Client: Which surface of the target does this nanobody cover?

Consultant: The target is phosphopantetheine adenylyltransferase from Clostridia. The nanobody lies across a partly hydrophobic helical face and the loops beside it, and its CDR3 reaches into a more polar region. All the structures and outcomes here are computed predictions, with no experimental confirmation.

Client: This is the target sequence: MKVMLFPGTFDPFTRGHRDIARRASRLCDKLVVAVMENAAKTPLFTPEERVELIKLSLKNDGLENVEVVAWGGLLVDLYQQLGCCASVRGIRSESDFRYESEHALANRLLYSGYDAVLLPCRDDLSLISSSMVKEVGSYGGDISKMVPAEIIDLVKEKLLKGRN

And this is the starting nanobody: EVQLVESGGGLVQPGGSLRLSCAASGRISSTGVMGWYRQAPGKGRELVAGIGLSGGNTGYADSVKGRFTISRDNAKNTLYLQMNSLRPEDTAVYYCAFRKIYTDDLTDDNYDYWGQGTLVTVSS

In silico complex, binder last:
Amino acid sequence: MKVMLFPGTFDPFTRGHRDIARRASRLCDKLVVAVMENAAKTPLFTPEERVELIKLSLKNDGLENVEVVAWGGLLVDLYQQLGCCASVRGIRSESDFRYESEHALANRLLYSGYDAVLLPCRDDLSLISSSMVKEVGSYGGDISKMVPAEIIDLVKEKLLKGRN
Amino acid sequence: EVQLVESGGGLVQPGGSLRLSCAASGRISSTGVMGWYRQAPGKGRELVAGIGLSGGNTGYADSVKGRFTISRDNAKNTLYLQMNSLRPEDTAVYYCAFRKIYTDDLTDDNYDYWGQGTLVTVSS
């Protein structure tokens, strides 16, 4: 049984993340999408809210091998606990490749069984980020092409309330 | 915002020891890794040692295994690198870094923090 891990903050989950999750699910028997808690940032959504947004985002994709969890510990500990064969990471550029390569080396230094698979992002999704969603949406801009349709209203509502 | 400040570098004879310190200010994610990197003149940056912030896992580059020890004092929010049996090839600027171990989205901003470095010179 091949288990892959797709870790991220996902605050919020974007169309770019959805694309990677769909493609990664075809490469393994089970894909675990892990909401990583990041105490260094003030999140827009709680980890539990982010888990539910991801589940909603993927609801209509017909993916029967995807599980969504929250994790507050070290990535390699979750990876090892789940018996993962690889983690999935998206790349958009040469600088992303260098960054991800260095991160994979650091993780492998901590756990020798760690490995990463890098998926090139689609050209039409390469400019989308959680940060861009938050910036555009905080000014009332249109985020409908940035986040999965299933969560557009929930994300808009959260960002507009944050303006108060 | 995290700030990292290294100290403890200096001049030492081959076979000597030094202890590097990295004081961190601000909130550091439990899902991240802190580590020591070094860059010798004319060389690329090299990861030397890493420590996980939630589980305490440690790892070392082959070139320093058995000679260097990474450790952390949670109460002081400080990272240490004990360097023993130093060799001339260990001469470098040593950087403390906090790095995300994963990319959390396809286009998120760079989240890594780096110190300004401390010079270690090992001369015969």

Both are numbered sequentially, with no antibody numbering scheme. Does D108Q make the association less stable?

Consultant: No, predicted stability is about the same. Binder Asp108, in CDR3, forms a salt bridge with target Lys41 and a hydrogen bond to target Ser131. Glutamine loses the salt bridge but keeps the hydrogen bond, and binder Asp105 gains its own bond to Ser131. Either the charge pair is worth little or the new bond offsets its loss. The starting design remains the current lead.

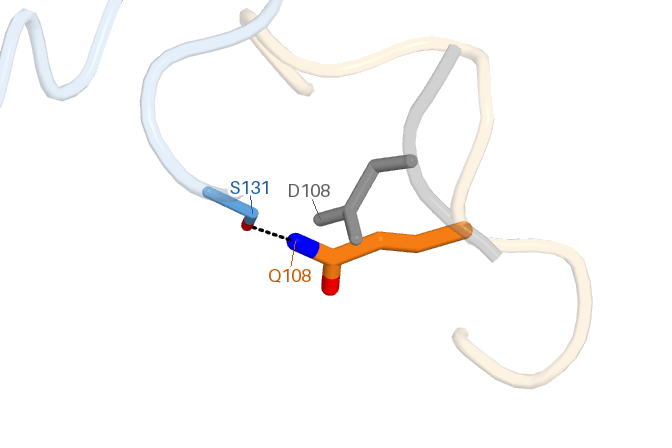
D108Q beside target Ser131, with the old binder laid onto the new pose, the old side chain gray, the new one orange and the target blue. Each close-up shows one of several predicted models, with close polar atoms joined by dashes; a bond that most other predictions lack is treated as absent in the text.

Client: Does D104N strengthen or weaken the complex?

Consultant: It is predicted to weaken it. Binder Asp104, in CDR3, rests against target Gly8 and Thr9. The mutant cannot be placed reliably, so its contacts are unknown. Asparagine is nearly the same size but neutral, which suggests that the carboxylate matters. Asp104 stays.

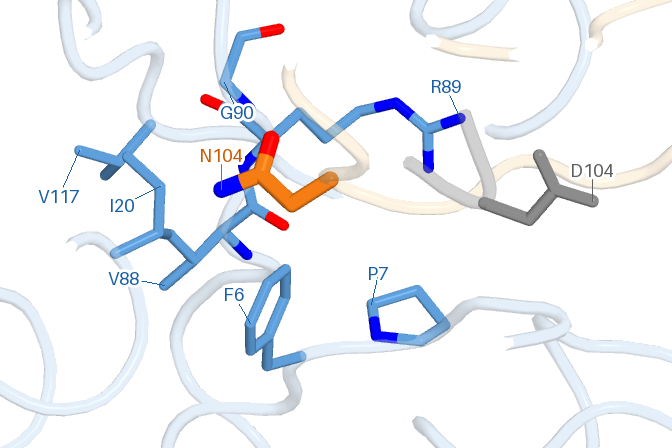
D104N laid onto the earlier design's pose, with target residues including Pro7, Ile20 and Arg89.

Client: Is G55R expected to increase affinity for the target?

Consultant: No, a decrease is expected. Binder Gly55, in CDR2, only grazes target Asp77. An arginine might seem a natural partner for that acid, but the mutant has no dependable binding pose. Perhaps the loop needs glycine's small size or backbone freedom. The current lead is unchanged.

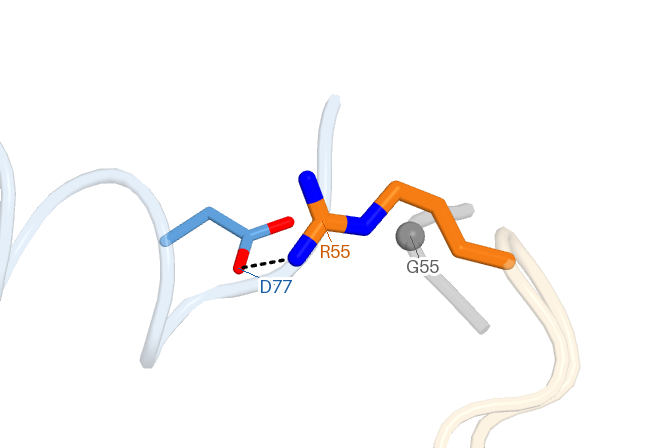
G55R shown with target Asp77.

Client: Frankly, is T107M bad news for binding?

Consultant: Yes, predicted binding suffers. Binder Thr107, in CDR3, hydrogen-bonds to target Ser129. Methionine is longer and has no hydroxyl, and the mutant's placement becomes uncertain. A bulky nonpolar chain may fit poorly beside this polar loop, so threonine is retained.

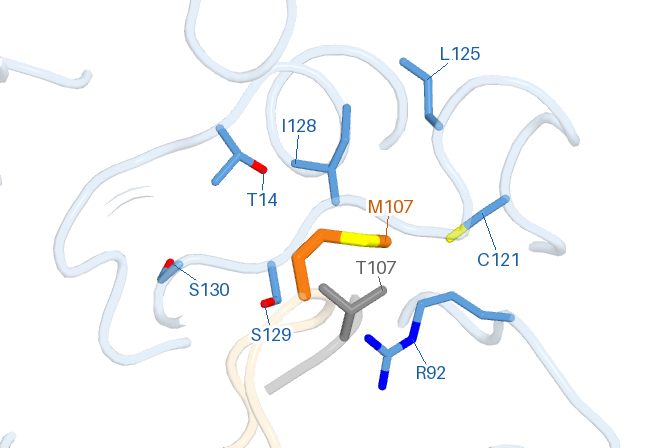
T107M among target residues including Arg92, Ile128, Ser129 and Ser130.

Client: Does T107D, at the same position, make the association less stable?

Consultant: No, modelled stability hardly changes. Aspartate gives up the hydrogen bond and only brushes target Arg92 and Ser129, while binder Asp109 comes to rest against target Lys41. The threonine's bond therefore looks dispensable, and methionine's trouble more likely comes from its bulk or hydrophobicity. With no gain, the current lead keeps Thr107.

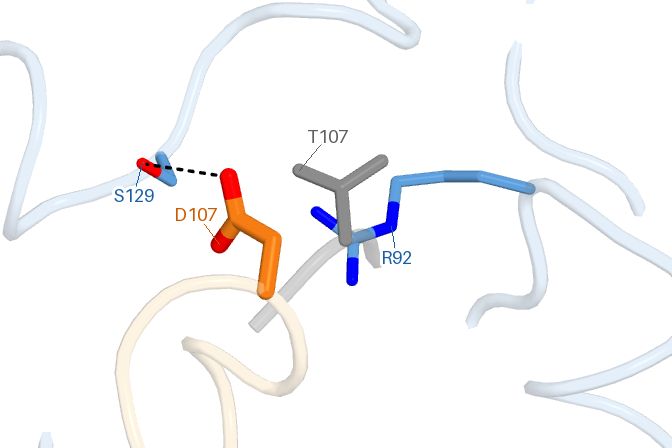
T107D with target Arg92 and Ser129, the old binder laid onto the new pose.

Client: Does R99A strengthen or weaken the complex?

Consultant: It does neither, in the prediction. Binder Arg99, in CDR3, lies against target Glu102 and forms a salt bridge with it. Alanine makes no lasting contact with the target, although binder Asp105 picks up packing against target Ser130. Pairing charges costs them some of their interactions with water, which may be why this bridge seems to add so little. The substitution is not carried forward.

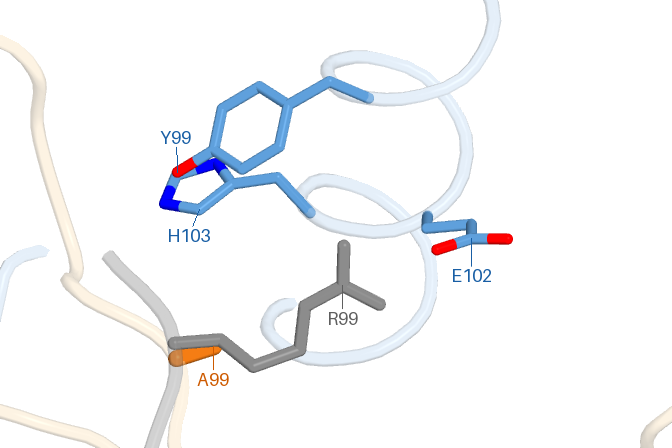
R99A with target Tyr99, Glu102 and His103.

Client: Should D104S raise the affinity?

Consultant: No, it is expected to lower it. Where binder Asp104 sits against target Gly8 and Thr9, the serine mutant gives no trustworthy arrangement to inspect. Serine, like asparagine, is polar but uncharged, so polarity alone appears insufficient here. The aspartate remains.

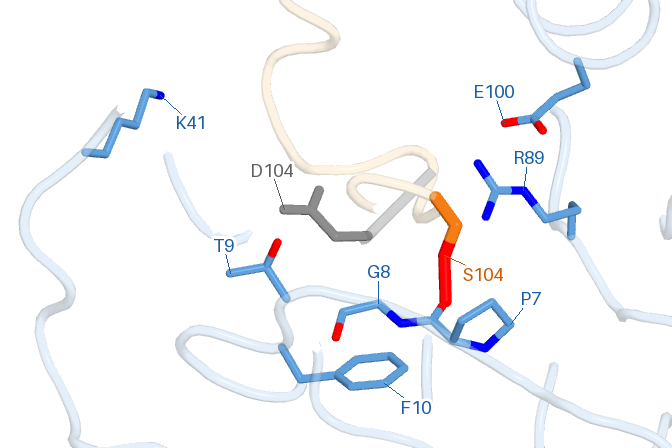
D104S with target residues including Gly8, Thr9, Phe10 and Arg89.

Client: Is T31N bad news for binding?

Consultant: No, it is good news: predicted binding rises. Binder Thr31, in CDR1, hydrogen-bonds to the backbone of target Glu37, and Asn31 does the same. The amide may reach that loop with better geometry, but the contacts themselves do not explain the gain. This mutant becomes the current lead.

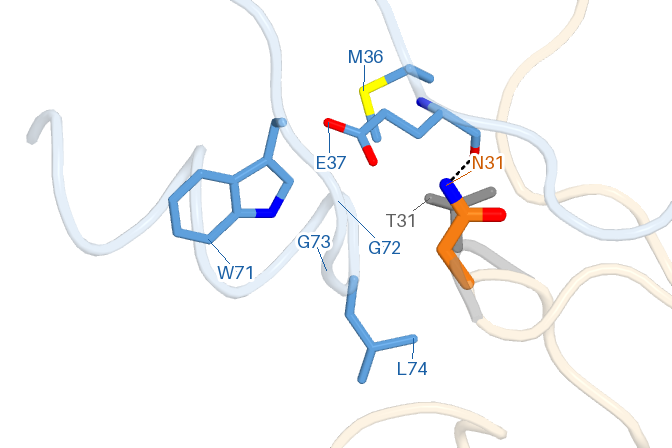
T31N with target residues including Met36, Glu37 and Gly73.

Client: Does I51S make the association less stable?

Consultant: No, computed stability is much the same. Both isoleucine and serine at this CDR2 position make only glancing contact with target Leu110. Relative to the current lead, binder Ser54 gains a hydrogen bond to the backbone of target Leu74, without evident benefit. The side chain at 51 seems peripheral to the interface, and isoleucine stays.

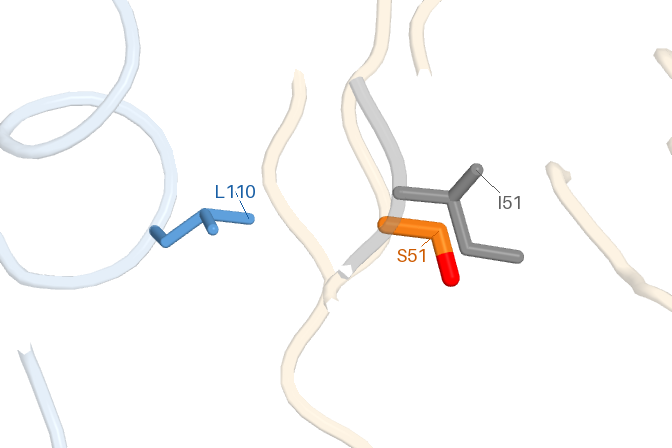
I51S beside target Leu110.

Client: Does L106Y strengthen or weaken the complex?

Consultant: Neither, as modelled. In the current lead, CDR3's Leu106 lies against target Gly16 and Cys121. Tyrosine instead meets target Asp96, Tyr99 and Glu100, hydrogen-bonding to that glutamate. Binder Asp104 gains contact with target Phe10 and a hydrogen bond to target His17, and binder Asp105 bonds to the backbone of target Ser131. The loop may simply be trading one arrangement for an equally good one, so leucine is kept.

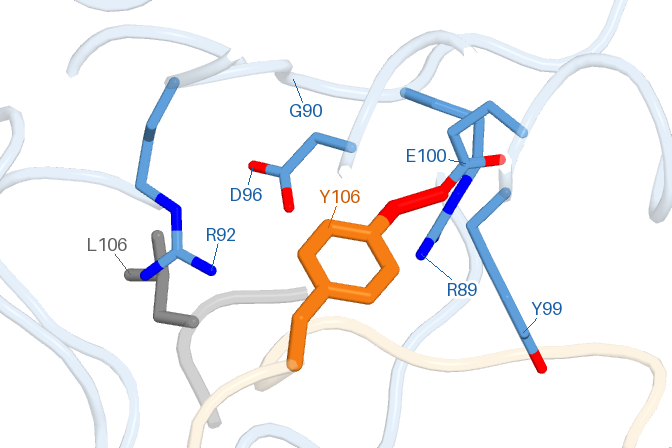
L106Y with target residues including Asp96, Tyr99 and Glu100, the old binder laid onto the new pose.

Client: Is K100E expected to increase affinity?

Consultant: Yes, an increase is expected. The backbone of binder Lys100, in CDR3, hydrogen-bonds to target His103; with glutamate, it bonds to target Tyr99 instead. Binder Asp105 gains hydrogen bonds to the backbone and side chain of target Ser131, while binder Tyr102 loses contact with target Gly8. In the starting design the lysine sits near target Lys41, so reversing its charge plausibly relieves repulsion. K100E joins T31N in the current lead.

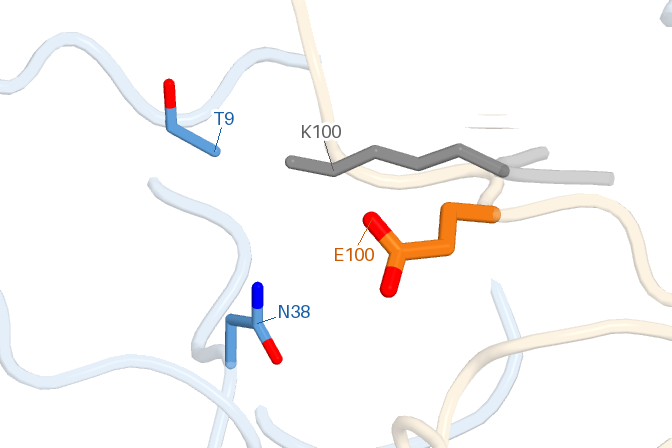
K100E with target Thr9 and Asn38.

Client: On this background, is D104S bad news for binding?

Consultant: Yes, predicted binding suffers badly. Binder Asp104 now fits against target Gly8 and His17 and hydrogen-bonds to Thr9 and His17. Serine merely rests against Thr9, and binder Ile101 also loses its packing on target His103. The shorter, neutral side chain apparently cannot sustain a network that helps hold CDR3 in place. The current lead keeps aspartate.

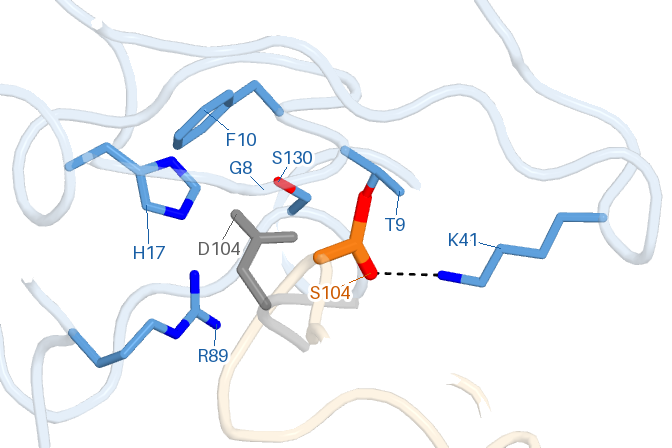
D104S with target residues including Gly8, Thr9, Phe10 and His17.

Client: Does N57R make the association less stable?

Consultant: No, the association is predicted to become more stable. Binder Asn57, in CDR2, contacts target Leu74 and Leu110 and hydrogen-bonds to target Asp77. Arginine keeps the leucine contacts, reaches target Val76 and forms a salt bridge with Asp77. It also hydrogen-bonds to target Gln80 and the backbone of Leu110. Its long stem probably suits the hydrophobic patch while its charged tip meets the polar rim. N57R is carried forward.

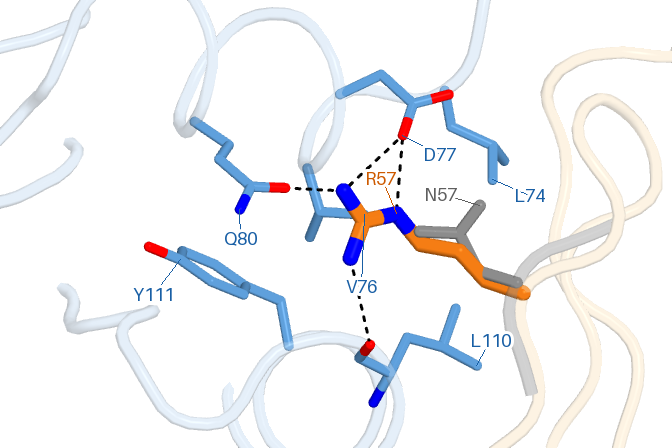
N57R with target Leu74, Val76, Asp77, Gln80, Leu110 and Tyr111.

Client: Does G59A strengthen or weaken the complex?

Consultant: It weakens it greatly, in the prediction. Binder Gly59, in CDR2, just skims target Leu109 and Leu110, and with alanine no convincing pose emerges. There may be no room for even a methyl group, or the backbone may need glycine; the contacts cannot settle which. Gly59 stays.

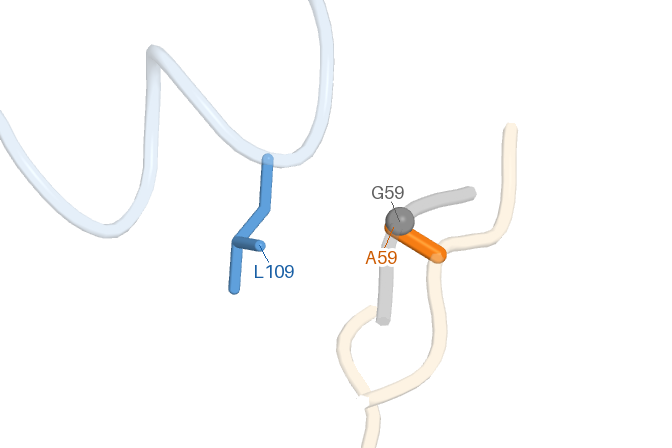
G59A beside target Leu109.

Client: Is G50P expected to increase affinity?

Consultant: Yes, higher affinity is expected. Binder Gly50, in CDR2, scarcely reaches target Leu109 and Leu110. Proline nestles against both and against target Ala106, while the binder's framework Leu47 gains contact with target Leu105. The nonpolar ring likely fills a gap over this helix. The mutant becomes the current lead.

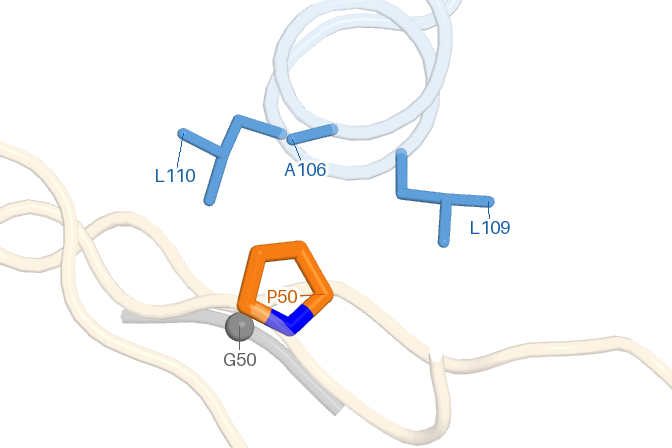
G50P with target Ala106, Leu109 and Leu110.

Client: Which design is best overall?

Consultant: The one combining T31N, G50P, N57R and K100E. It is predicted to bind far better than the starting nanobody, and its interface is modelled with confidence.

Its sequence is: EVQLVESGGGLVQPGGSLRLSCAASGRISSNGVMGWYRQAPGKGRELVAPIGLSGGRTGYADSVKGRFTISRDNAKNTLYLQMNSLRPEDTAVYYCAFREIYTDDLTDDNYDYWGQGTLVTVSS

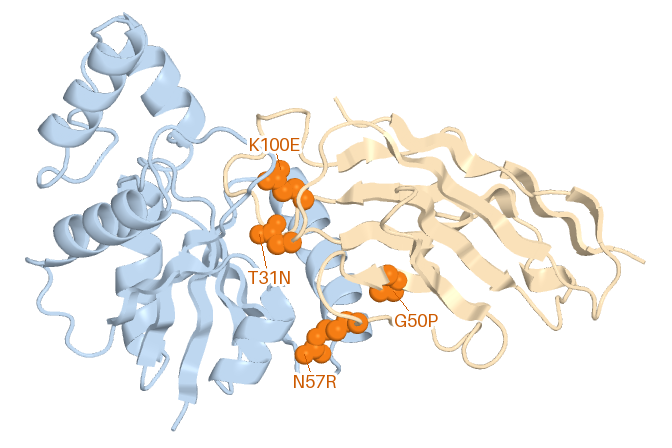
The whole final complex, with the target pale blue, the binder pale orange and the side chains that differ from the start as orange spheres.

Client: So what does this target want from a binder?

Consultant: The predictions favor nonpolar cover for target Leu105, Ala106, Leu109 and Leu110, supplied by binder Val33, Leu47 and Pro50. Next to that, they favor a long, positive side chain at binder position 57, able to cross the hydrophobic patch and pair with target Asp77. In CDR1 they prefer asparagine to threonine at 31, against the backbone of target Glu37.

In CDR3 they favor acidic residues at particular places. Binder Asp104 hydrogen-bonds to target Thr9, His17 and the Phe10 backbone, and binder Glu100 bonds to target Asn38 in the final design. Binder Asp105 engages target Ser131, though no mutant tests it directly.

They argue against neutral asparagine or serine at binder position 104, methionine at 107, arginine at 55 and alanine at 59. Each glycine needs judging separately, since the predictions favor replacing the one at 50 and keeping those at 55 and 59. Contacts alone are also an unreliable guide: losing the salt bridge of binder Arg99 or Asp108, or adding hydrogen bonds through a tyrosine at 106, leaves predicted binding about the same.